# A helical minibinder against a polyketide cyclase

The target was a polyketide cyclase from the Mycobacteriaceae, possibly a single domain of the full protein. Its site was largely hydrophobic, with aromatic and proline side chains on strands and loops, an aliphatic helical patch, and a few basic residues.

Target sequence: MHTTSMRRSVAAPIDDVFDWMADGSNWATVRGMFYSRVHPADGPEPYGVGSLRDFASFGSKVTEVVTRFERPHCIGYRALSSIPPIRHDGGSITFRAIPGGTEVCWTTTLTLKVPVLADVLTRLFLPLVRIGMVNVTATAERALTRR

Starting 94-residue binder: SSPKMEKLKAILKEKLEKAFDVVKKKLSKKVEKKLKAVLEKFLEFVDALGDEEAKTKAGERVWKEKEKYKGDPAFLKAYLEMVKLFIELVDKDN

Co-folded model of the target and the binder:
């Protein structure tokens, strides 16, 4: 299992950053994203626990379920399916108010489920995952600071 | 498509093809053929930028082509190396 994380400040209020990132359909505009869709949960929180995020990028095609949703501080999720295939121990996006904006910490733990060279291929894959995290967060900031 | 968008598409296609040309030098002919098939779909995706529906359909075609080779670790390695190099080439000019 390998863990990768990103820590980045966003010059916007915590509620705005959380809400932008919680709406997975916003991720369709992220650089390197082919598409991003949300299948809403039943009830009052359509992006909350039980909702599905269905997206594809340069690096992966993923369906994931939201497993924690604690507005405005935490979104937890788990991959239900992925290409390339992965064992996924989970991912989390946390949000903390700081002077001048919001600190976003994004962590995920996974390994590629491949028969040969799994460690090498996972180490090659994880930088692409981290670039995706940065691109989502940077896109959120650009959207929220352009008004 | 705007003149700015057309310039961006041309730059992205050039960098993607360069990344492919570098990676192919160490591939078997069978793996090179698989990577080339995916590259062609990826080039179509770049051409579709600026139209959300076209971009989505082109992205699905990239993934449909890649799924044909999902059981081939040599292909997966070659693809990840090509994408990593592509990103590095794009970032170098920024």
């Amino acid at each position: 299992m390998h863990t990768t994380s990103m820590r980045r400040s966003v010059a916007a209020p915590i509620d705005d950053v959380f809400d932008w990132m919680a709406d997975g359909s916003n991720w369709a505009t992220v650089r390197g994203m082919f598409y991003s869709r949300v299948h809403p949960a039943d009830g009052p929180e359509p992006y909350g626990v039980g909702s599905l995020r269905d997206f594809a990028s340069f690096g992966s095609k993923v369906t994931e379920v939201v497993t924690r949703f604690e507005r405005p501080h935490c979104i937890g999720y788990r991959a239900l399916s992925s290409i390339p295939p992965i064992r996924h121990d989970g991912g989390s996006i946390t949000f903390r108010a700081i002077p001048g904006g919001t600190e976003v910490c994004w962590t995920t733990t996974l390994t590629l489920k491949v028969p040969v060279l799994a460690d090498v291929l996972t180490r090659l894959f994880l930088p692409l995952v981290r670039i995706g995290m940065v691109n989502v967060t940077a896109t959120a900031e650009r959207a929220l600071t352009r008004r | 498509s705007s003149p700015k968008m057309e310039k961006l598409k041309a730059i992205l296609k050039e960098k993607l093809e360069k990344a492919f040309d570098v990676v192919k030098k160490k591939l078997s002919k069978k793996v090179e053929k698989k990577l080339k098939a995916v590259l062609e779909k990826f080039l179509e995706f770049v051409d579709a930028l600026g139209d959300e529906e076209a971009k989505t359909k082109a992205g699905e075609r990239v993934w449909k082509e890649k799924e044909k080779y999902k059981g081939d670790p040599a292909f997966l390695k070659a693809y990840l190396e090509m994408v990593k190099l592509f990103i590095e080439l794009v970032d170098k000019d920024n």

All structures and binding changes described here were computed predictions, not observations. Each mutant was made from, and compared with, the best design so far, called the incumbent.

## 1. T56Y and W63L

For T56Y with W63L, the predicted binding verdict was neutral, and the incumbent stayed. In the binder's third helix, Trp63 had lain against target Phe34, Ile83 and much of the stretch from Ala56 to Lys61, hydrogen-bonding to the Ser57 backbone. The smaller leucine reached only Phe34 and Lys61. Binder Tyr56 still met target Tyr35 and added a hydrogen bond to Arg37, while binder Glu60 lost its hold on both. Gains and losses may have offset each other.

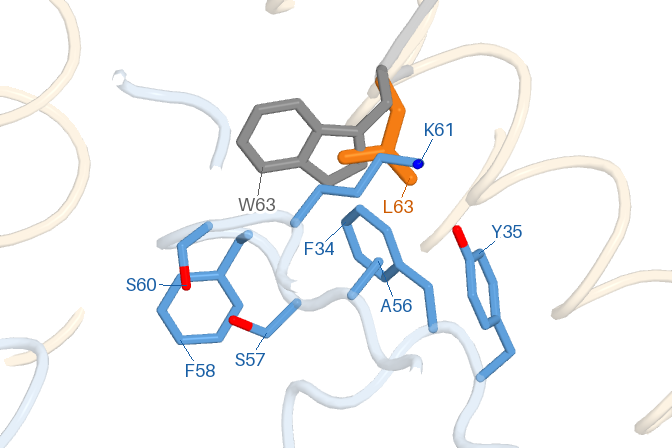
W63L beside target Phe34, Ser57 and Lys61, with the old side chain gray, the new one orange and target residues blue. These views use one predicted model apiece and draw its polar contacts as dashes; the description keeps to bonds found in a majority of the models.

## 2. E60P and N94E

The E60P/N94E variant lost predicted affinity and was set aside. Binder Glu60 had rested on target Tyr35 and formed a salt bridge with Arg37, whereas binder Asn94 only grazed target Arg31. The mutant could not be placed reliably. Proline removed the charge and may have distorted the third helix, although its effect was not isolated.

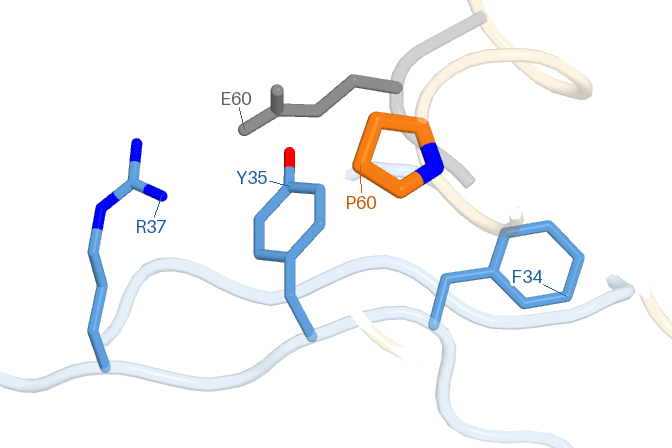
E60P with target Phe34, Tyr35 and Arg37.

## 3. Y79F and M82F

Introduced into the incumbent, Y79F and M82F produced a large loss in computed binding and were discarded. In the binder's fourth helix, Tyr79 had hydrogen-bonded to the backbone of target Phe58, while binder Met82 had no stable target partner. Phenylalanine could not make that bond, and a ring at position 82 may have disturbed the binder's own packing. Without a dependable model of the complex, the cause remained open.

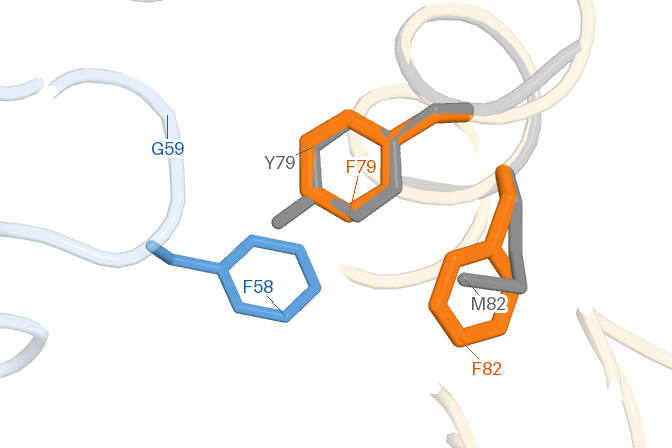
Y79F and M82F with target Phe58 and Gly59.

## 4. F42Q

The F42Q mutant was expected to bind more avidly and became the incumbent. In the binder's second helix, glutamine leaned on target Phe58 as phenylalanine had. An aromatic ring was apparently unnecessary here, but the contacts did not explain the gain.

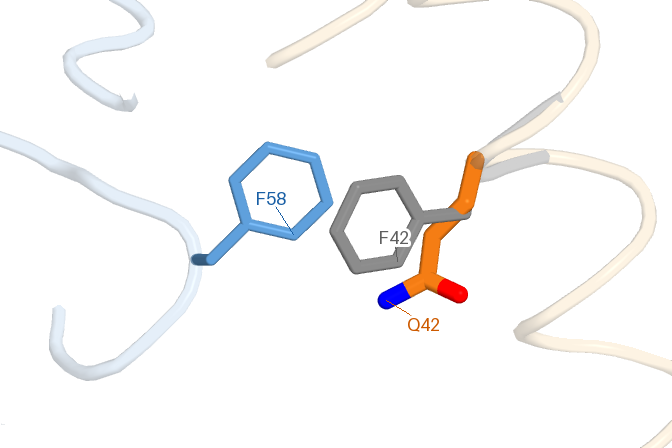
F42Q beside target Phe58.

## 5. K55R

With K55R in place, the binder was predicted to bind far more loosely, and lysine was retained. Binder Lys55, in the third helix, had donated a hydrogen bond to the backbone of target Ala28. Arginine preserved the positive charge but gave no trustworthy binding geometry, suggesting that the size or shape of the donor mattered.

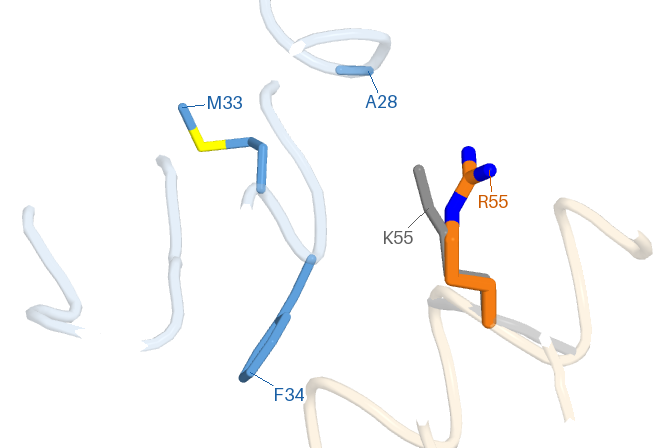
K55R laid onto the earlier design's pose, with target Ala28, Met33 and Phe34.

## 6. F45M and L80Y

For F45M with L80Y, the computed verdict was strongly unfavorable, and neither was kept. Binder Phe45 had touched target Phe34 and Phe58, and binder Leu80 had nestled against target Leu124 and Phe125. The mutant's placement was uncertain. A bulkier, hydroxyl-bearing tyrosine may have suited that nonpolar helical patch poorly, though methionine could also have contributed.

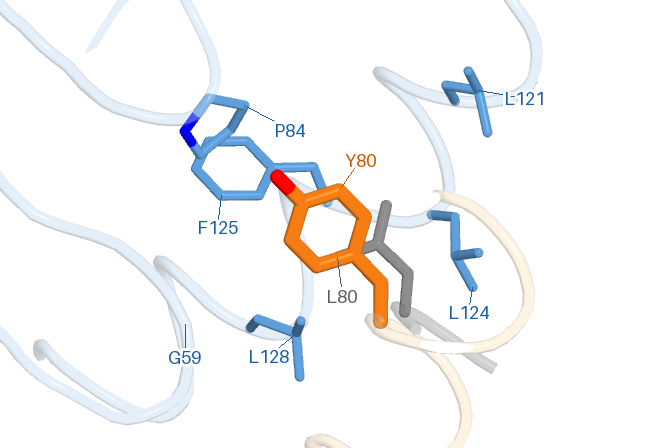
L80Y with target Pro84, Leu121, Leu124, Phe125 and Leu128.

## 7. K55I

The K55I variant suffered a large loss of predicted affinity and was rejected. No convincing complex emerged, and isoleucine's side chain could not reproduce the hydrogen bond to target Ala28. Together with the arginine result, this suggested a need for lysine's slender chain and terminal amine.

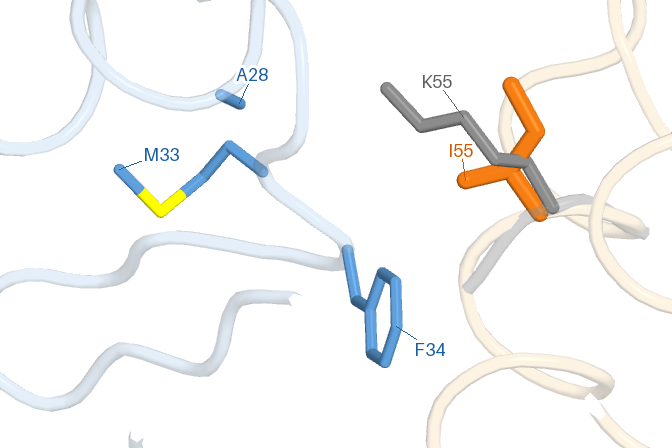
K55I laid onto the earlier design's pose, with target Ala28, Met33 and Phe34.

## 8. F45V and G71Y

Introduced together, F45V and G71Y produced a large gain in modelled binding, and both joined F42Q in the incumbent. Binder Val45 kept contact with target Phe34 but gave up Phe58. In a binder loop, Gly71 had merely brushed target Pro115, whereas Tyr71 lay against target Pro85. Binder Lys70 now also reached Pro85, and binder Lys55 gained contact with target Phe34. Aromatic rings pair well with proline, a plausible source of the gain, although the substitutions were not tested separately.

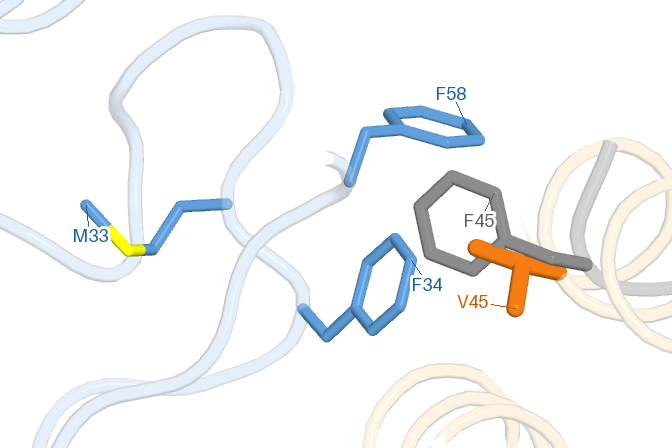
F45V with target Met33, Phe34 and Phe58.

## 9. G59Y and W63V

Carrying G59Y and W63V, the binder was expected to bind far more loosely, so the incumbent stood. Binder Gly59 had only skimmed target Phe34, against which binder Trp63 also packed. The new contacts could not be established. Tyrosine may have crowded that space, while the β-branched valine offered less surface and less helical stability than even the leucine tried earlier.

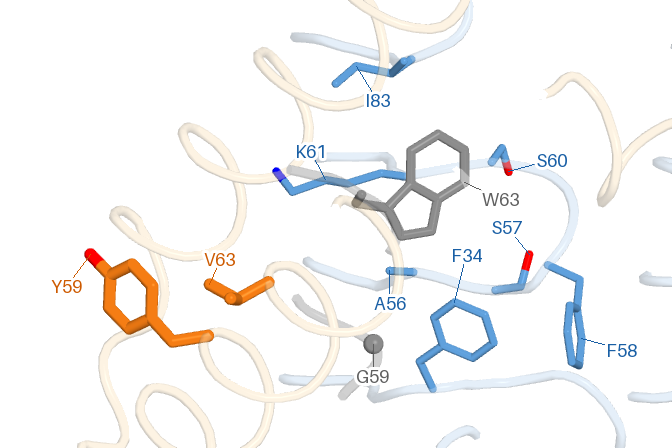
W63V and G59Y laid onto the earlier design's pose, with target Phe34, Ser57, Lys61 and Ile83.

## 10. E67R

For E67R, the predicted verdict was neutral, and glutamate stayed. Both side chains rested on target Ile83 from the binder's third helix. Tolerance of the charge reversal suggested that this contact depended on the aliphatic stem of the side chain.

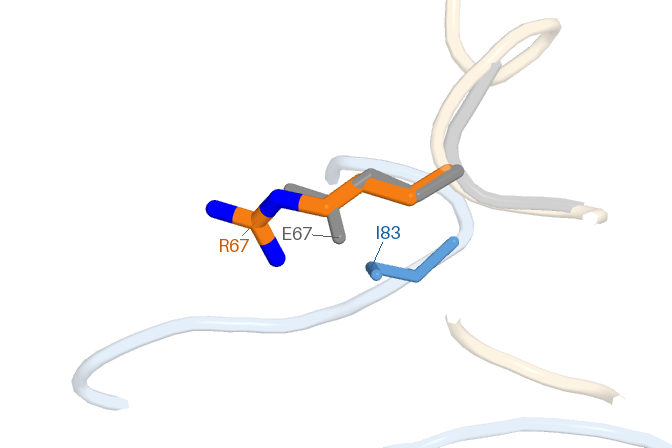
E67R beside target Ile83.

## 11. V62R and K70E

The V62R/K70E variant lost much of its computed affinity and was dropped. Binder Val62 had contacted target Phe34, and binder Lys70 had lain along target Pro85. The mutant had no well-defined bound position. Placing a long, charged arginine in a hydrophobic contact was a likely penalty, but the shorter, acidic residue at position 70 may have shared the blame.

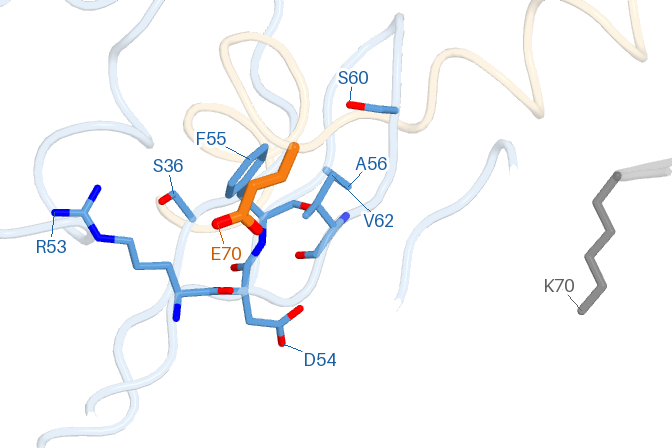
K70E laid onto the earlier design's pose, with target residues including Arg53, Asp54 and Phe55.

## 12. E67K and Y71S

Introduced into the incumbent, E67K and Y71S produced a loss in predicted binding and were not kept. Binder Lys67 still met target Ile83. Binder Ser71, however, only grazed target Pro115, and neither it nor binder Lys70 held target Pro85. Since a positive charge at position 67 had been tolerated, removal of the tyrosine ring was the likelier cause.

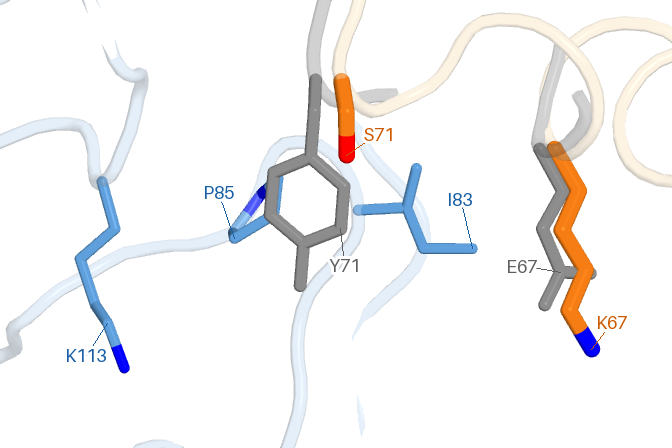
Y71S and E67K with target Ile83, Pro85 and Lys113.

## 13. W63K and D91Q

The W63K/D91Q mutant was expected to bind far less avidly than the incumbent and was abandoned. Binder Asp91, in the fourth helix, had made only glancing contact with target Arg31, whereas binder Trp63 spanned target Phe34, Lys61 and Ile83. Although no reliable complex was obtained, lysine seemed the costlier substitution, replacing a broad ring with a positive charge near target Lys61.

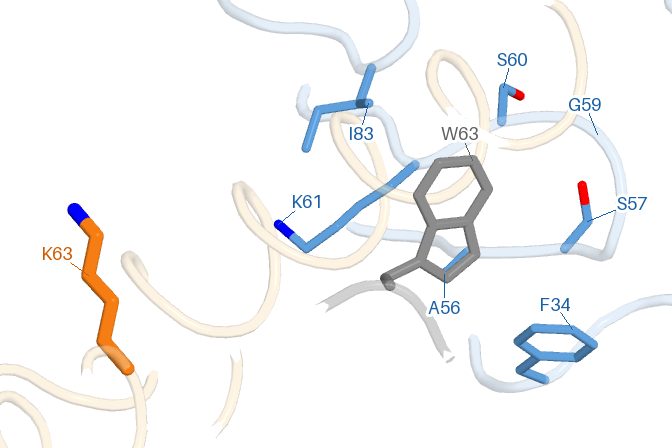
W63K laid onto the earlier design's pose, with target Phe34, Ser57, Lys61 and Ile83.

## 14. G59N and E60G

With G59N and E60G, the binder was predicted to bind far more loosely, and the incumbent remained. The mutant's orientation was unresolved. Glycine could not replace binder Glu60 against target Tyr35 and Arg37, but the first mutant had lost those contacts without net harm. A lack of compensating contacts, a weakened helix, or crowding of target Phe34 by asparagine might have made the difference.

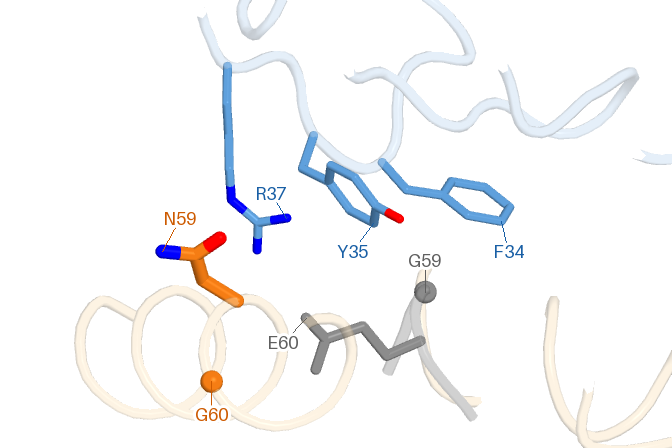
E60G and G59N laid onto the earlier design's pose, with target Phe34, Tyr35 and Arg37.

## 15. K66R and Y79W

For K66R with Y79W, the computed verdict was favorable, and both entered the incumbent. In the binder's third helix, Arg66 kept lysine's hydrogen bond to the backbone of target Phe58. Binder Trp79 lost tyrosine's bond to that backbone but still packed against Phe58, as binder Val83 now did too. The larger ring may have improved the fit, and the lost hydrogen bond alone now seemed a poor explanation for the Y79F/M82F result.

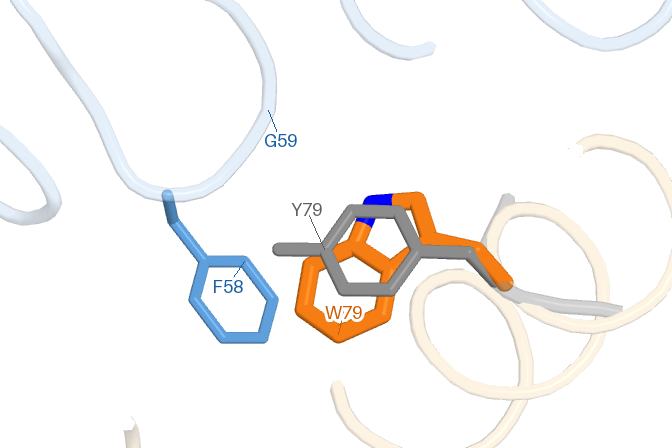
Y79W with target Phe58 and Gly59.

## 16. L8E and V83T

The L8E/V83T variant gained predicted affinity and became the incumbent. Position 8, in the binder's first helix, had no persistent target contact before or after. Binder Thr83, similar in shape to valine, kept the contacts with target Phe58 and Leu128, while binder Arg66 lost its hydrogen bond. These contacts did not account for the improvement.

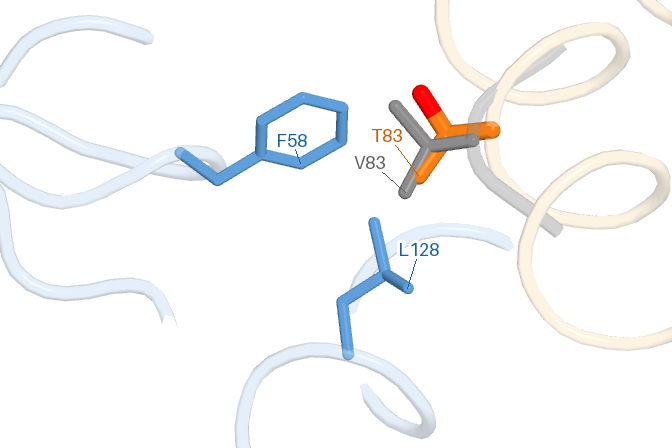
V83T with target Phe58 and Leu128.

## The resulting design

The best design carried L8E, F42Q, F45V, K66R, G71Y, Y79W and V83T. It had a confidently modelled interface and was predicted to bind far better than the starting design.

Final sequence: SSPKMEKEKAILKEKLEKAFDVVKKKLSKKVEKKLKAVLEKQLEVVDALGDEEAKTKAGERVWKEREKYKYDPAFLKAWLEMTKLFIELVDKDN

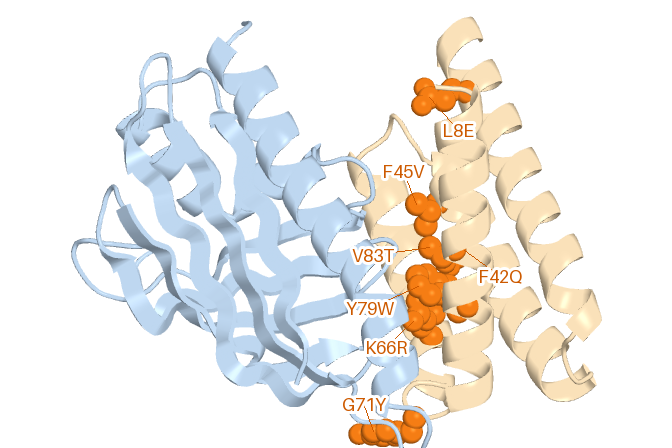
The whole final complex, with the target pale blue, the binder pale orange and side chains that differ from the start as orange spheres.

## What the target wanted from a binder

The predictions favored close packing around target Phe34 and Phe58. Binder Val45, Val62 and Trp63 supplied nonpolar surface to the former. Binder Trp79 and Phe86 brought rings to the latter, with room for the neutral, polar Gln42 and Thr83. Aliphatic Leu80 and Ile87 of the binder covered the helical patch containing target Leu124, Phe125 and Ile131.

The predictions also favored lysine at binder position 55, bonding to the target backbone, and an aromatic ring at position 71 against target Pro85. Binder Glu60 suited target Arg37, while binder position 67 accepted either charge.

Arginine and isoleucine at binder position 55 were the clearest choices to avoid. On the weaker evidence of paired substitutions, the predictions also disfavored positive charge at 62 or 63, valine at 63, larger residues at 59, proline or glycine at 60, tyrosine at 80, and phenylalanines at 79 and 82 together.